# Antibody Fv variants against a YqcC-like domain-containing protein

The surface covered by the binder on this YqcC-like domain-containing protein comprised helices rich in aromatic and aliphatic side chains, together with neighbouring loops bearing several acidic residues. All structures and binding outcomes were computed predictions, not measurements.

Target sequence: MSREQQIQERLLAIESLLKQAGLWQSVAPNSEAFTSTEPFCLDTMTPLQWLQWVFLPRMQALLDAAAPLPVALAIGPYYEVWLEGEIPERAALLHRLNAFDQLFESPN

Starting Fv sequence: VH: QVQLVQSGAEVKKPGASVKVSCKAFGYTFTDHSIHWVRQAPGQGLEWVGWIIPKNGLTKYAQKFQGRVTMTRDTSISTAYMELSRLRSDDTAVYYCARTDYDFFILYLDVWGQGTMVTVSS VL: DIQMTQSPSSVSASVGDRVTIACRASQDIGVGLNWYQQRPGKAPQLLIYAASTLQSGVPSRFSGSGSGTDFTLTINSLQPEDFATYYCQQQNPLHSTFGGGTKLEIK

A model of the two together, with the target as the first chain:
Amino acid sequence: MSREQQIQERLLAIESLLKQAGLWQSVAPNSEAFTSTEPFCLDTMTPLQWLQWVFLPRMQALLDAAAPLPVALAIGPYYEVWLEGEIPERAALLHRLNAFDQLFESPN
Amino acid sequence: QVQLVQSGAEVKKPGASVKVSCKAFGYTFTDHSIHWVRQAPGQGLEWVGWIIPKNGLTKYAQKFQGRVTMTRDTSISTAYMELSRLRSDDTAVYYCARTDYDFFILYLDVWGQGTMVTVSS
Amino acid sequence: DIQMTQSPSSVSASVGDRVTIACRASQDIGVGLNWYQQRPGKAPQLLIYAASTLQSGVPSRFSGSGSGTDFTLTINSLQPEDFATYYCQQQNPLHSTFGGGTKLEIK
Repeated sequence: MSREQQIQERLLAIESLLKQAGLWQSVAPNSEAFTSTEPFCLDTMTPLQWLQWVFLPRMQALLDAAAPLPVALAIGPYYEVWLEGEIPERAALLHRLNAFDQLFESPN
Repeated sequence: QVQLVQSGAEVKKPGASVKVSCKAFGYTFTDHSIHWVRQAPGQGLEWVGWIIPKNGLTKYAQKFQGRVTMTRDTSISTAYMELSRLRSDDTAVYYCARTDYDFFILYLDVWGQGTMVTVSS
Repeated sequence: DIQMTQSPSSVSASVGDRVTIACRASQDIGVGLNWYQQRPGKAPQLLIYAASTLQSGVPSRFSGSGSGTDFTLTINSLQPEDFATYYCQQQNPLHSTFGGGTKLEIK
């Protein structure tokens, strides 16, 4: 399985979990939220909003365009701290986010 | 040249407050968050918190919650950290540092020179 | 919170030596780890971000490796200016944590 196919599979796994858990939102953040210059849109979005409305679409767009992928990525720790004790699907979500991060680890 | 310049050393008595300033040069101040990190003499680095200059949103380490206040003045590109009810173990060099990030990875790429705060009777 | 443990706390070495410094996270942090150098009396400076990416202007004798919980900073062929204290940091916009530091001393 190619790296791009593995990325696609793990994006779908994240999306599927969010839908299954009832965390997938039907209403997007307002357009001003997307103009944030902070990492993770920390000032304008919740971590779940950023995941659904920025991260997933942006990664999908990079795959669709065969554009350069990020050299490194580590989103799991952000959700580890944010999700502490908040939802029953915490472990499952972190597993999928950490699995995604692993595709961007340095060779060794 | 991107640079952060901090206010000078302070000597305070226990129970007083201190306010340290951090002035930004060479970049758009509202585009980057500012972190505060302290270092007691001979000790390691300890994160105090951050401020987002655009809207003033803050996050503090639990240890400092209730004693620290971070503010900024965007008209002069300056961030402030105020620590109240000082005690001798607050004696440290206080650094401000700018956040930058590369897509999904963030780091502290520019640091101020540090401000020594000495708390003694 | 994610805790960072550095080892050793100090190391003595000579110019030209190869040194490795370890950092361990209490939880899986992927490659979300940065390294900083602090020379005596100076502010820290960023060396490496994302476990292995050198900051612009950092000499190639510095390298970082690792992912998950175990990370290493390696300095090949030590120079006089490399005698400093080195800190790892887990990168998290909600709460940042530094390791305790490793002091690299001249032998």

Binder residues are marked heavy or light and numbered sequentially along each chain. Each step was made on, and compared with, the best design so far, termed the template.

## CDR-L3 and the CDR1 loops

Step 1 was light Leu94Val, and the predicted verdict was an impaired binder. This CDR-L3 leucine had rested against target Tyr78, Val81 and Trp82. The variant could not be placed reliably, but the shorter, β-branched valine may have been unable to span that hydrophobic patch.

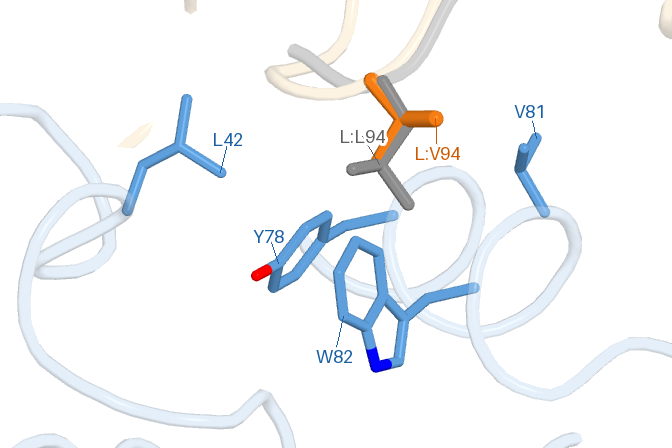
Light Leu94Val, with the old side chain in gray, the new one in orange, and target Leu42, Tyr78, Val81 and Trp82 in blue. Each close-up shows one of several predicted models, with close polar atoms joined by dashes; the text follows the consensus of the predictions, so the two can differ.

Under heavy Ser33Arg, in step 2, the predicted affinity moved downward. The CDR-H1 serine had only grazed target Glu38. Arginine could in principle pair with that carboxylate, but no dependable binding geometry emerged, possibly because it was too bulky for the site.

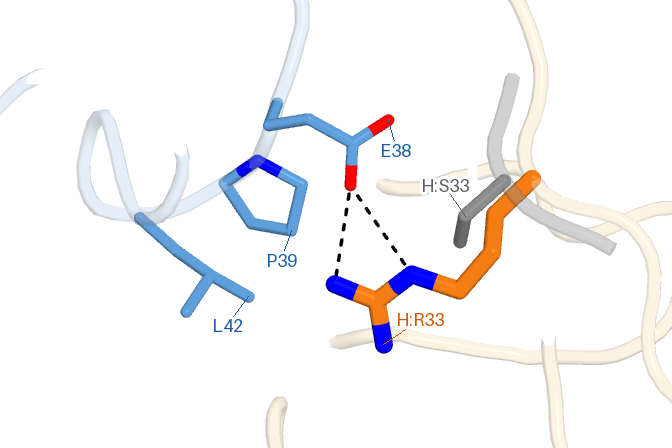
Heavy Ser33Arg with target Glu38, Pro39 and Leu42.

With light Leu94Asn, in step 3, the modelled binder appeared to hold the target less tightly. Its placement was again uncertain. Asparagine is close to leucine in size but polar, so this result and that for valine suggested that target Tyr78, Val81 and Trp82 called for both reach and hydrophobicity. The starting design remained the template.

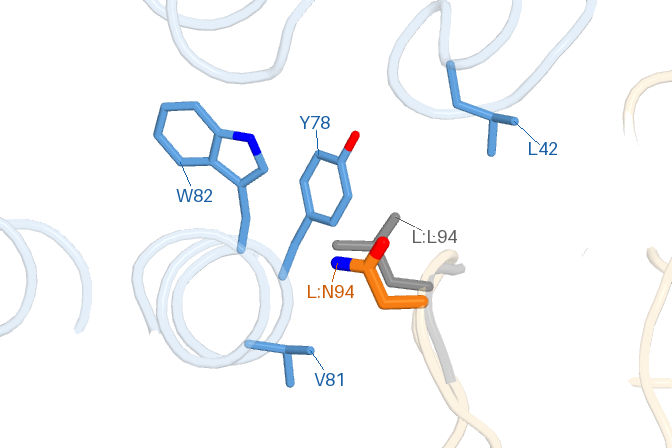
Light Leu94Asn with target Leu42, Tyr78, Val81 and Trp82.

Step 4, light Ile29Leu, was computed to give an improved binder and became the template. In CDR-L1, isoleucine had merely brushed target Ala74 and Pro77, whereas leucine packed against Pro77, perhaps because its branch lies farther from the backbone. Heavy Leu106 also gained contact with target Phe40, although heavy Tyr101 left target Glu38 and light Asn92 lost its hydrogen bond to the target Pro77 backbone.

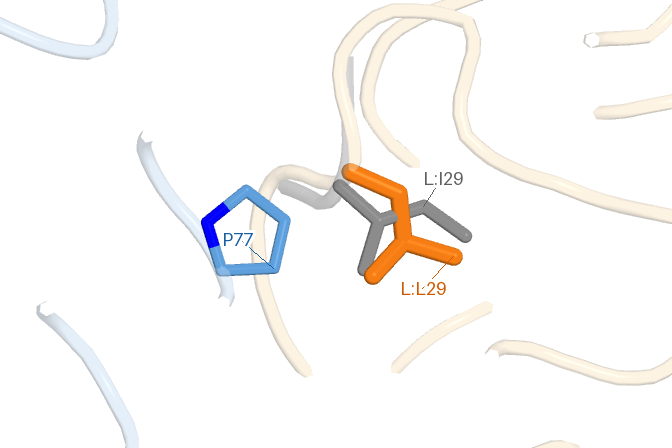
Light Ile29Leu with target Pro77.

Under light His95Phe, in step 5, the expected affinity rose, and the substitution was kept. A marginal contact between this CDR-L3 position and target Val81 became a packing interaction, consistent with a nonpolar ring suiting valine better than an imidazole did. A hydrogen bond also formed between heavy Asn55 and target Asp43.

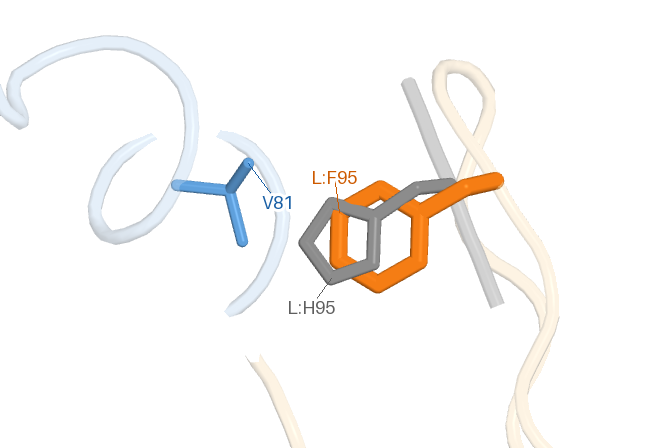
Light His95Phe with target Val81.

## The aromatic pocket and the CDR-L1 edge

With heavy Phe104Tyr, in step 6, the Fv was predicted to bind more tightly, and it became the template. The CDR-H3 ring kept its contacts with target Phe40, Trp50, Phe55, Leu73 and Ile75, and tyrosine added a hydrogen bond to target Arg58. The hydroxyl probably supplied a polar anchor at little cost to packing.

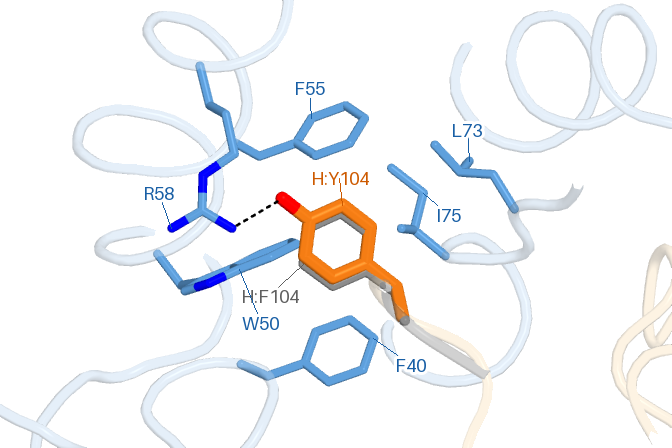
Heavy Phe104Tyr with target Phe40, Trp50, Phe55, Arg58, Leu73 and Ile75.

For step 7, light Val31Tyr, the predicted verdict was a severely impaired binder. The CDR-L1 valine had lain against target Glu105, and tyrosine additionally reached target Ala72 and Phe104. However, hydrogen bonds were lost from light Ser67 to target Glu105, heavy Asn55 to target Asp43, and heavy Tyr101 to the target Thr37 backbone. Accommodating the large ring may have shifted the whole Fv.

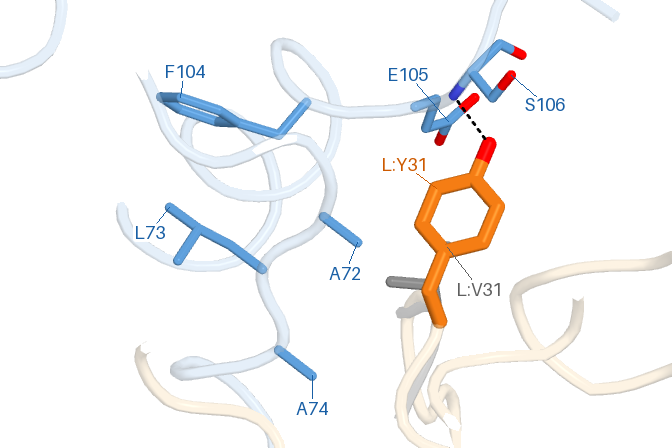
Light Val31Tyr with target Ala72, Phe104, Glu105 and their neighbours.

Under light Val31Ile, in step 8, the computed affinity fell. Isoleucine retained target Glu105 and added Ala72, so the contacts alone did not explain the decline. As with tyrosine, extra bulk may have fitted poorly, and valine was retained.

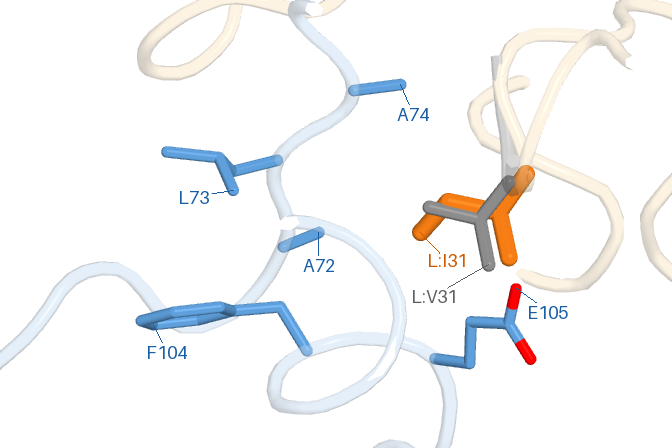
Light Val31Ile with target Ala72, Leu73, Ala74, Phe104 and Glu105.

With heavy Ile52Leu and light Gly32Ala together, in step 9, the modelled binder appeared to bind more tightly, and both were carried forward. In CDR-H2, leucine kept the isoleucine's contact with target Glu38 but not that with Leu42. In CDR-L1, alanine scarcely met target Ala74, like the glycine before it. Heavy Tyr101 lost its hydrogen bond to the target Thr37 backbone, and heavy Tyr104 left target Ile75. These changes did not account for the gain, and neither substitution could be credited alone.

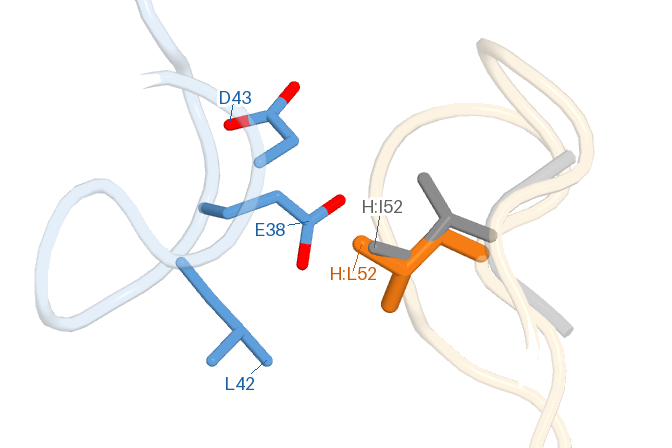
Heavy Ile52Leu with target Glu38, Leu42 and Asp43.

Step 10 repeated light Val31Ile on the new template and was predicted to give a greatly impaired binder. Isoleucine again touched target Ala72 as well as Glu105. Heavy Tyr104 regained target Ile75, but heavy Phe103 lost target Met59 and Leu73, and heavy Asn55 no longer bonded to target Asp43. This strengthened the inference that light position 31 had little room to spare, and valine stayed.

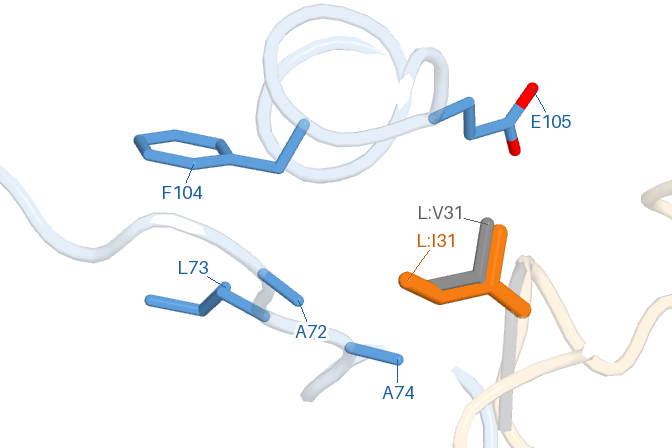
Light Val31Ile with target Ala72, Glu105 and surrounding residues.

## The CDR-H2 and CDR-H3 contacts

Under heavy Leu57Asn, in step 11, the predicted affinity declined, and the template was unchanged. The CDR-H2 leucine had leaned on target Asp43, whereas asparagine made no persistent contact. Although heavy Tyr104 recovered target Ile75, heavy Leu52 parted from target Glu38 and heavy Asn55 lost its bond to target Asp43. Leucine may therefore have helped seat CDR-H2 against this acidic loop.

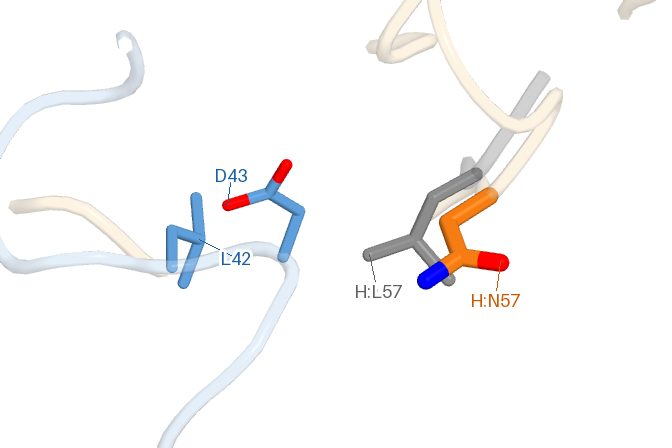
Heavy Leu57Asn with target Leu42 and Asp43.

With heavy Phe103Tyr, in step 12, the Fv was expected to bind less tightly and was set aside. This CDR-H3 phenylalanine had contacted target Arg58, Met59, Leu62, Pro70 and Leu73, of which tyrosine kept only Pro70. Heavy Asn55 and Leu57 also lost their interactions with target Asp43. Burying a hydroxyl without a partner is costly, which may explain why the change favoured at heavy position 104 did not suit this largely nonpolar site.

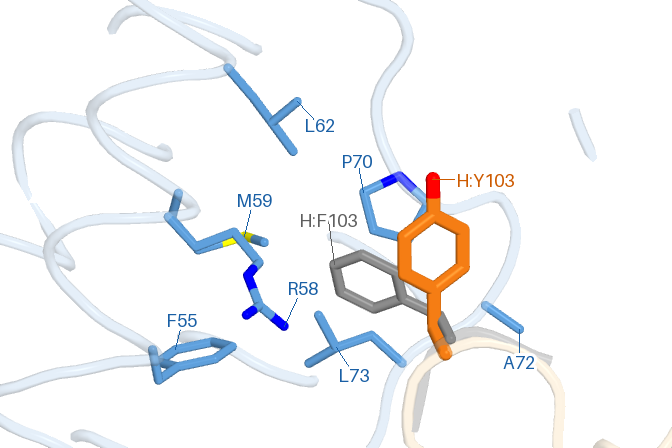
Heavy Phe103Tyr with target residues including Arg58, Met59, Leu62, Pro70 and Leu73.

For step 13, heavy Thr99Leu, the computed verdict was an improved binder, which became the template. Neither side chain made lasting contact with the target, and light Ser67 lost its hydrogen bond to target Glu105. The contacts thus offered no explanation, although leucine might have supported CDR-H3 from within the Fv.

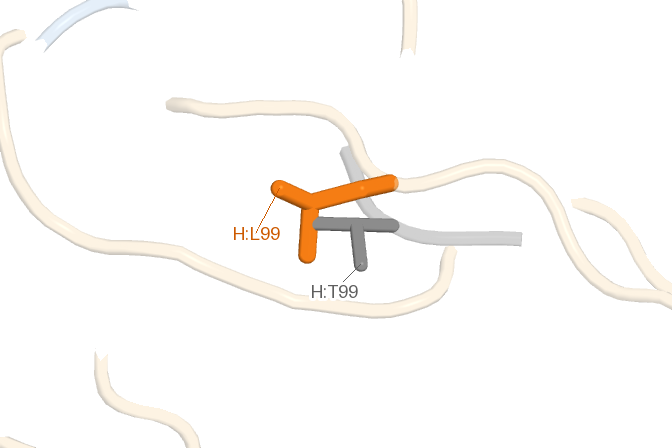
Heavy Thr99Leu, with no target residue near enough to be drawn.

Under heavy Tyr104Met, in step 14, the modelled affinity dropped, and tyrosine was retained. The ring had packed against target Pro39, Phe40, Trp50, Phe55 and Arg58. Methionine kept target Phe40 and Trp50 and reached Leu73 and Ile75, but lacked the hydrogen bond to Arg58. Elsewhere, the heavy chain gained contacts with target Thr37 and Tyr78 and lost others with Asp43 and Leu62. A flexible hydrophobic chain apparently could not replace the ring and its hydroxyl.

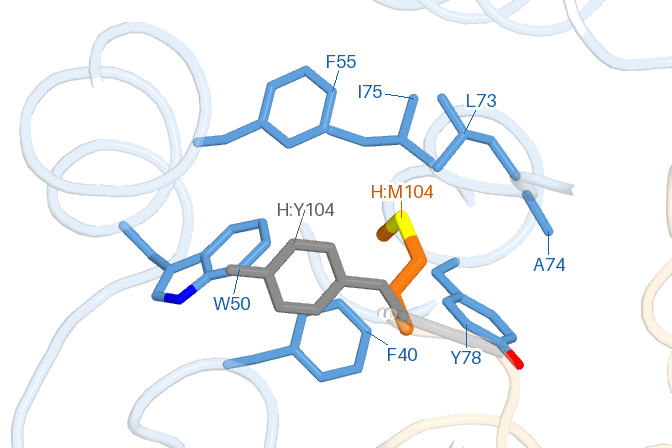
Heavy Tyr104Met with target residues including Phe40, Trp50, Phe55, Leu73 and Ile75.

With heavy Asn55Glu, in step 15, the Fv was predicted to bind about as tightly as the template, which was kept. Asparagine had hydrogen-bonded to target Asp43, while glutamate packed against it and brought like charges close together. The new packing may have offset the repulsion, or the hydrogen bond may have contributed little.

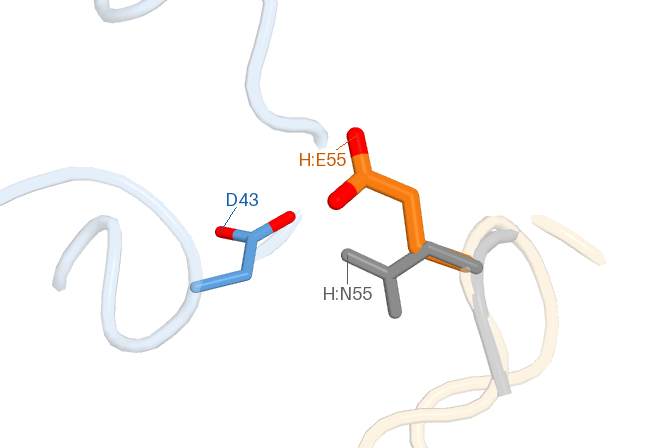
Heavy Asn55Glu with target Asp43.

## The interface as a whole

The best design was that of step 13, carrying heavy Ile52Leu, Thr99Leu and Phe104Tyr with light Ile29Leu, Gly32Ala and His95Phe. Its predicted binding was far better than that of the starting Fv, and its interface was modelled with confidence.

Final Fv sequence: VH: QVQLVQSGAEVKKPGASVKVSCKAFGYTFTDHSIHWVRQAPGQGLEWVGWILPKNGLTKYAQKFQGRVTMTRDTSISTAYMELSRLRSDDTAVYYCARLDYDFYILYLDVWGQGTMVTVSS VL: DIQMTQSPSSVSASVGDRVTIACRASQDLGVALNWYQQRPGKAPQLLIYAASTLQSGVPSRFSGSGSGTDFTLTINSLQPEDFATYYCQQQNPLFSTFGGGTKLEIK

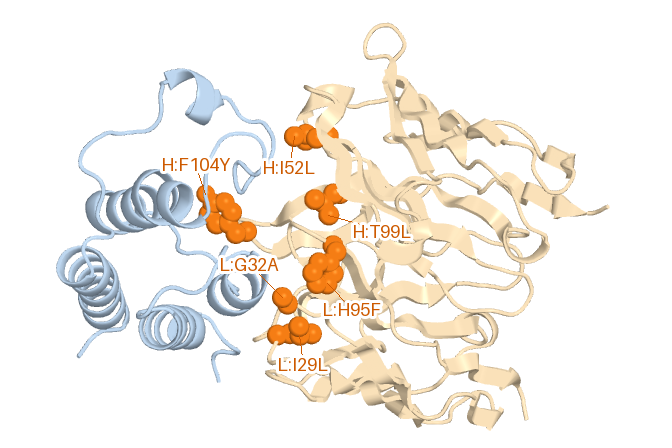
The final complex, with the target in pale blue, the binder in pale orange and side chains that differ from the start as orange spheres.

The predictions favoured an interface built around aromatic residues in CDR-H3: heavy Phe103 against target Met59, Leu62, Pro70 and Leu73, and heavy Tyr104 among target Phe40, Trp50 and Phe55, hydrogen-bonded to Arg58. Around these they favoured nonpolar packing, with light Leu94 by target Trp82, light Phe95 on target Val81, light Leu29 near target Pro77 and heavy Leu57 on target Asp43. Leucine was also preferred at heavy position 99, without steady target contact, while heavy position 55 tolerated either asparagine or glutamate.

The changes to avoid, by the same predictions, were side chains larger than valine at light position 31, shorter or polar ones at light position 94, arginine at heavy position 33, asparagine at heavy position 57, an added hydroxyl at heavy position 103 and methionine in place of the ring at heavy position 104.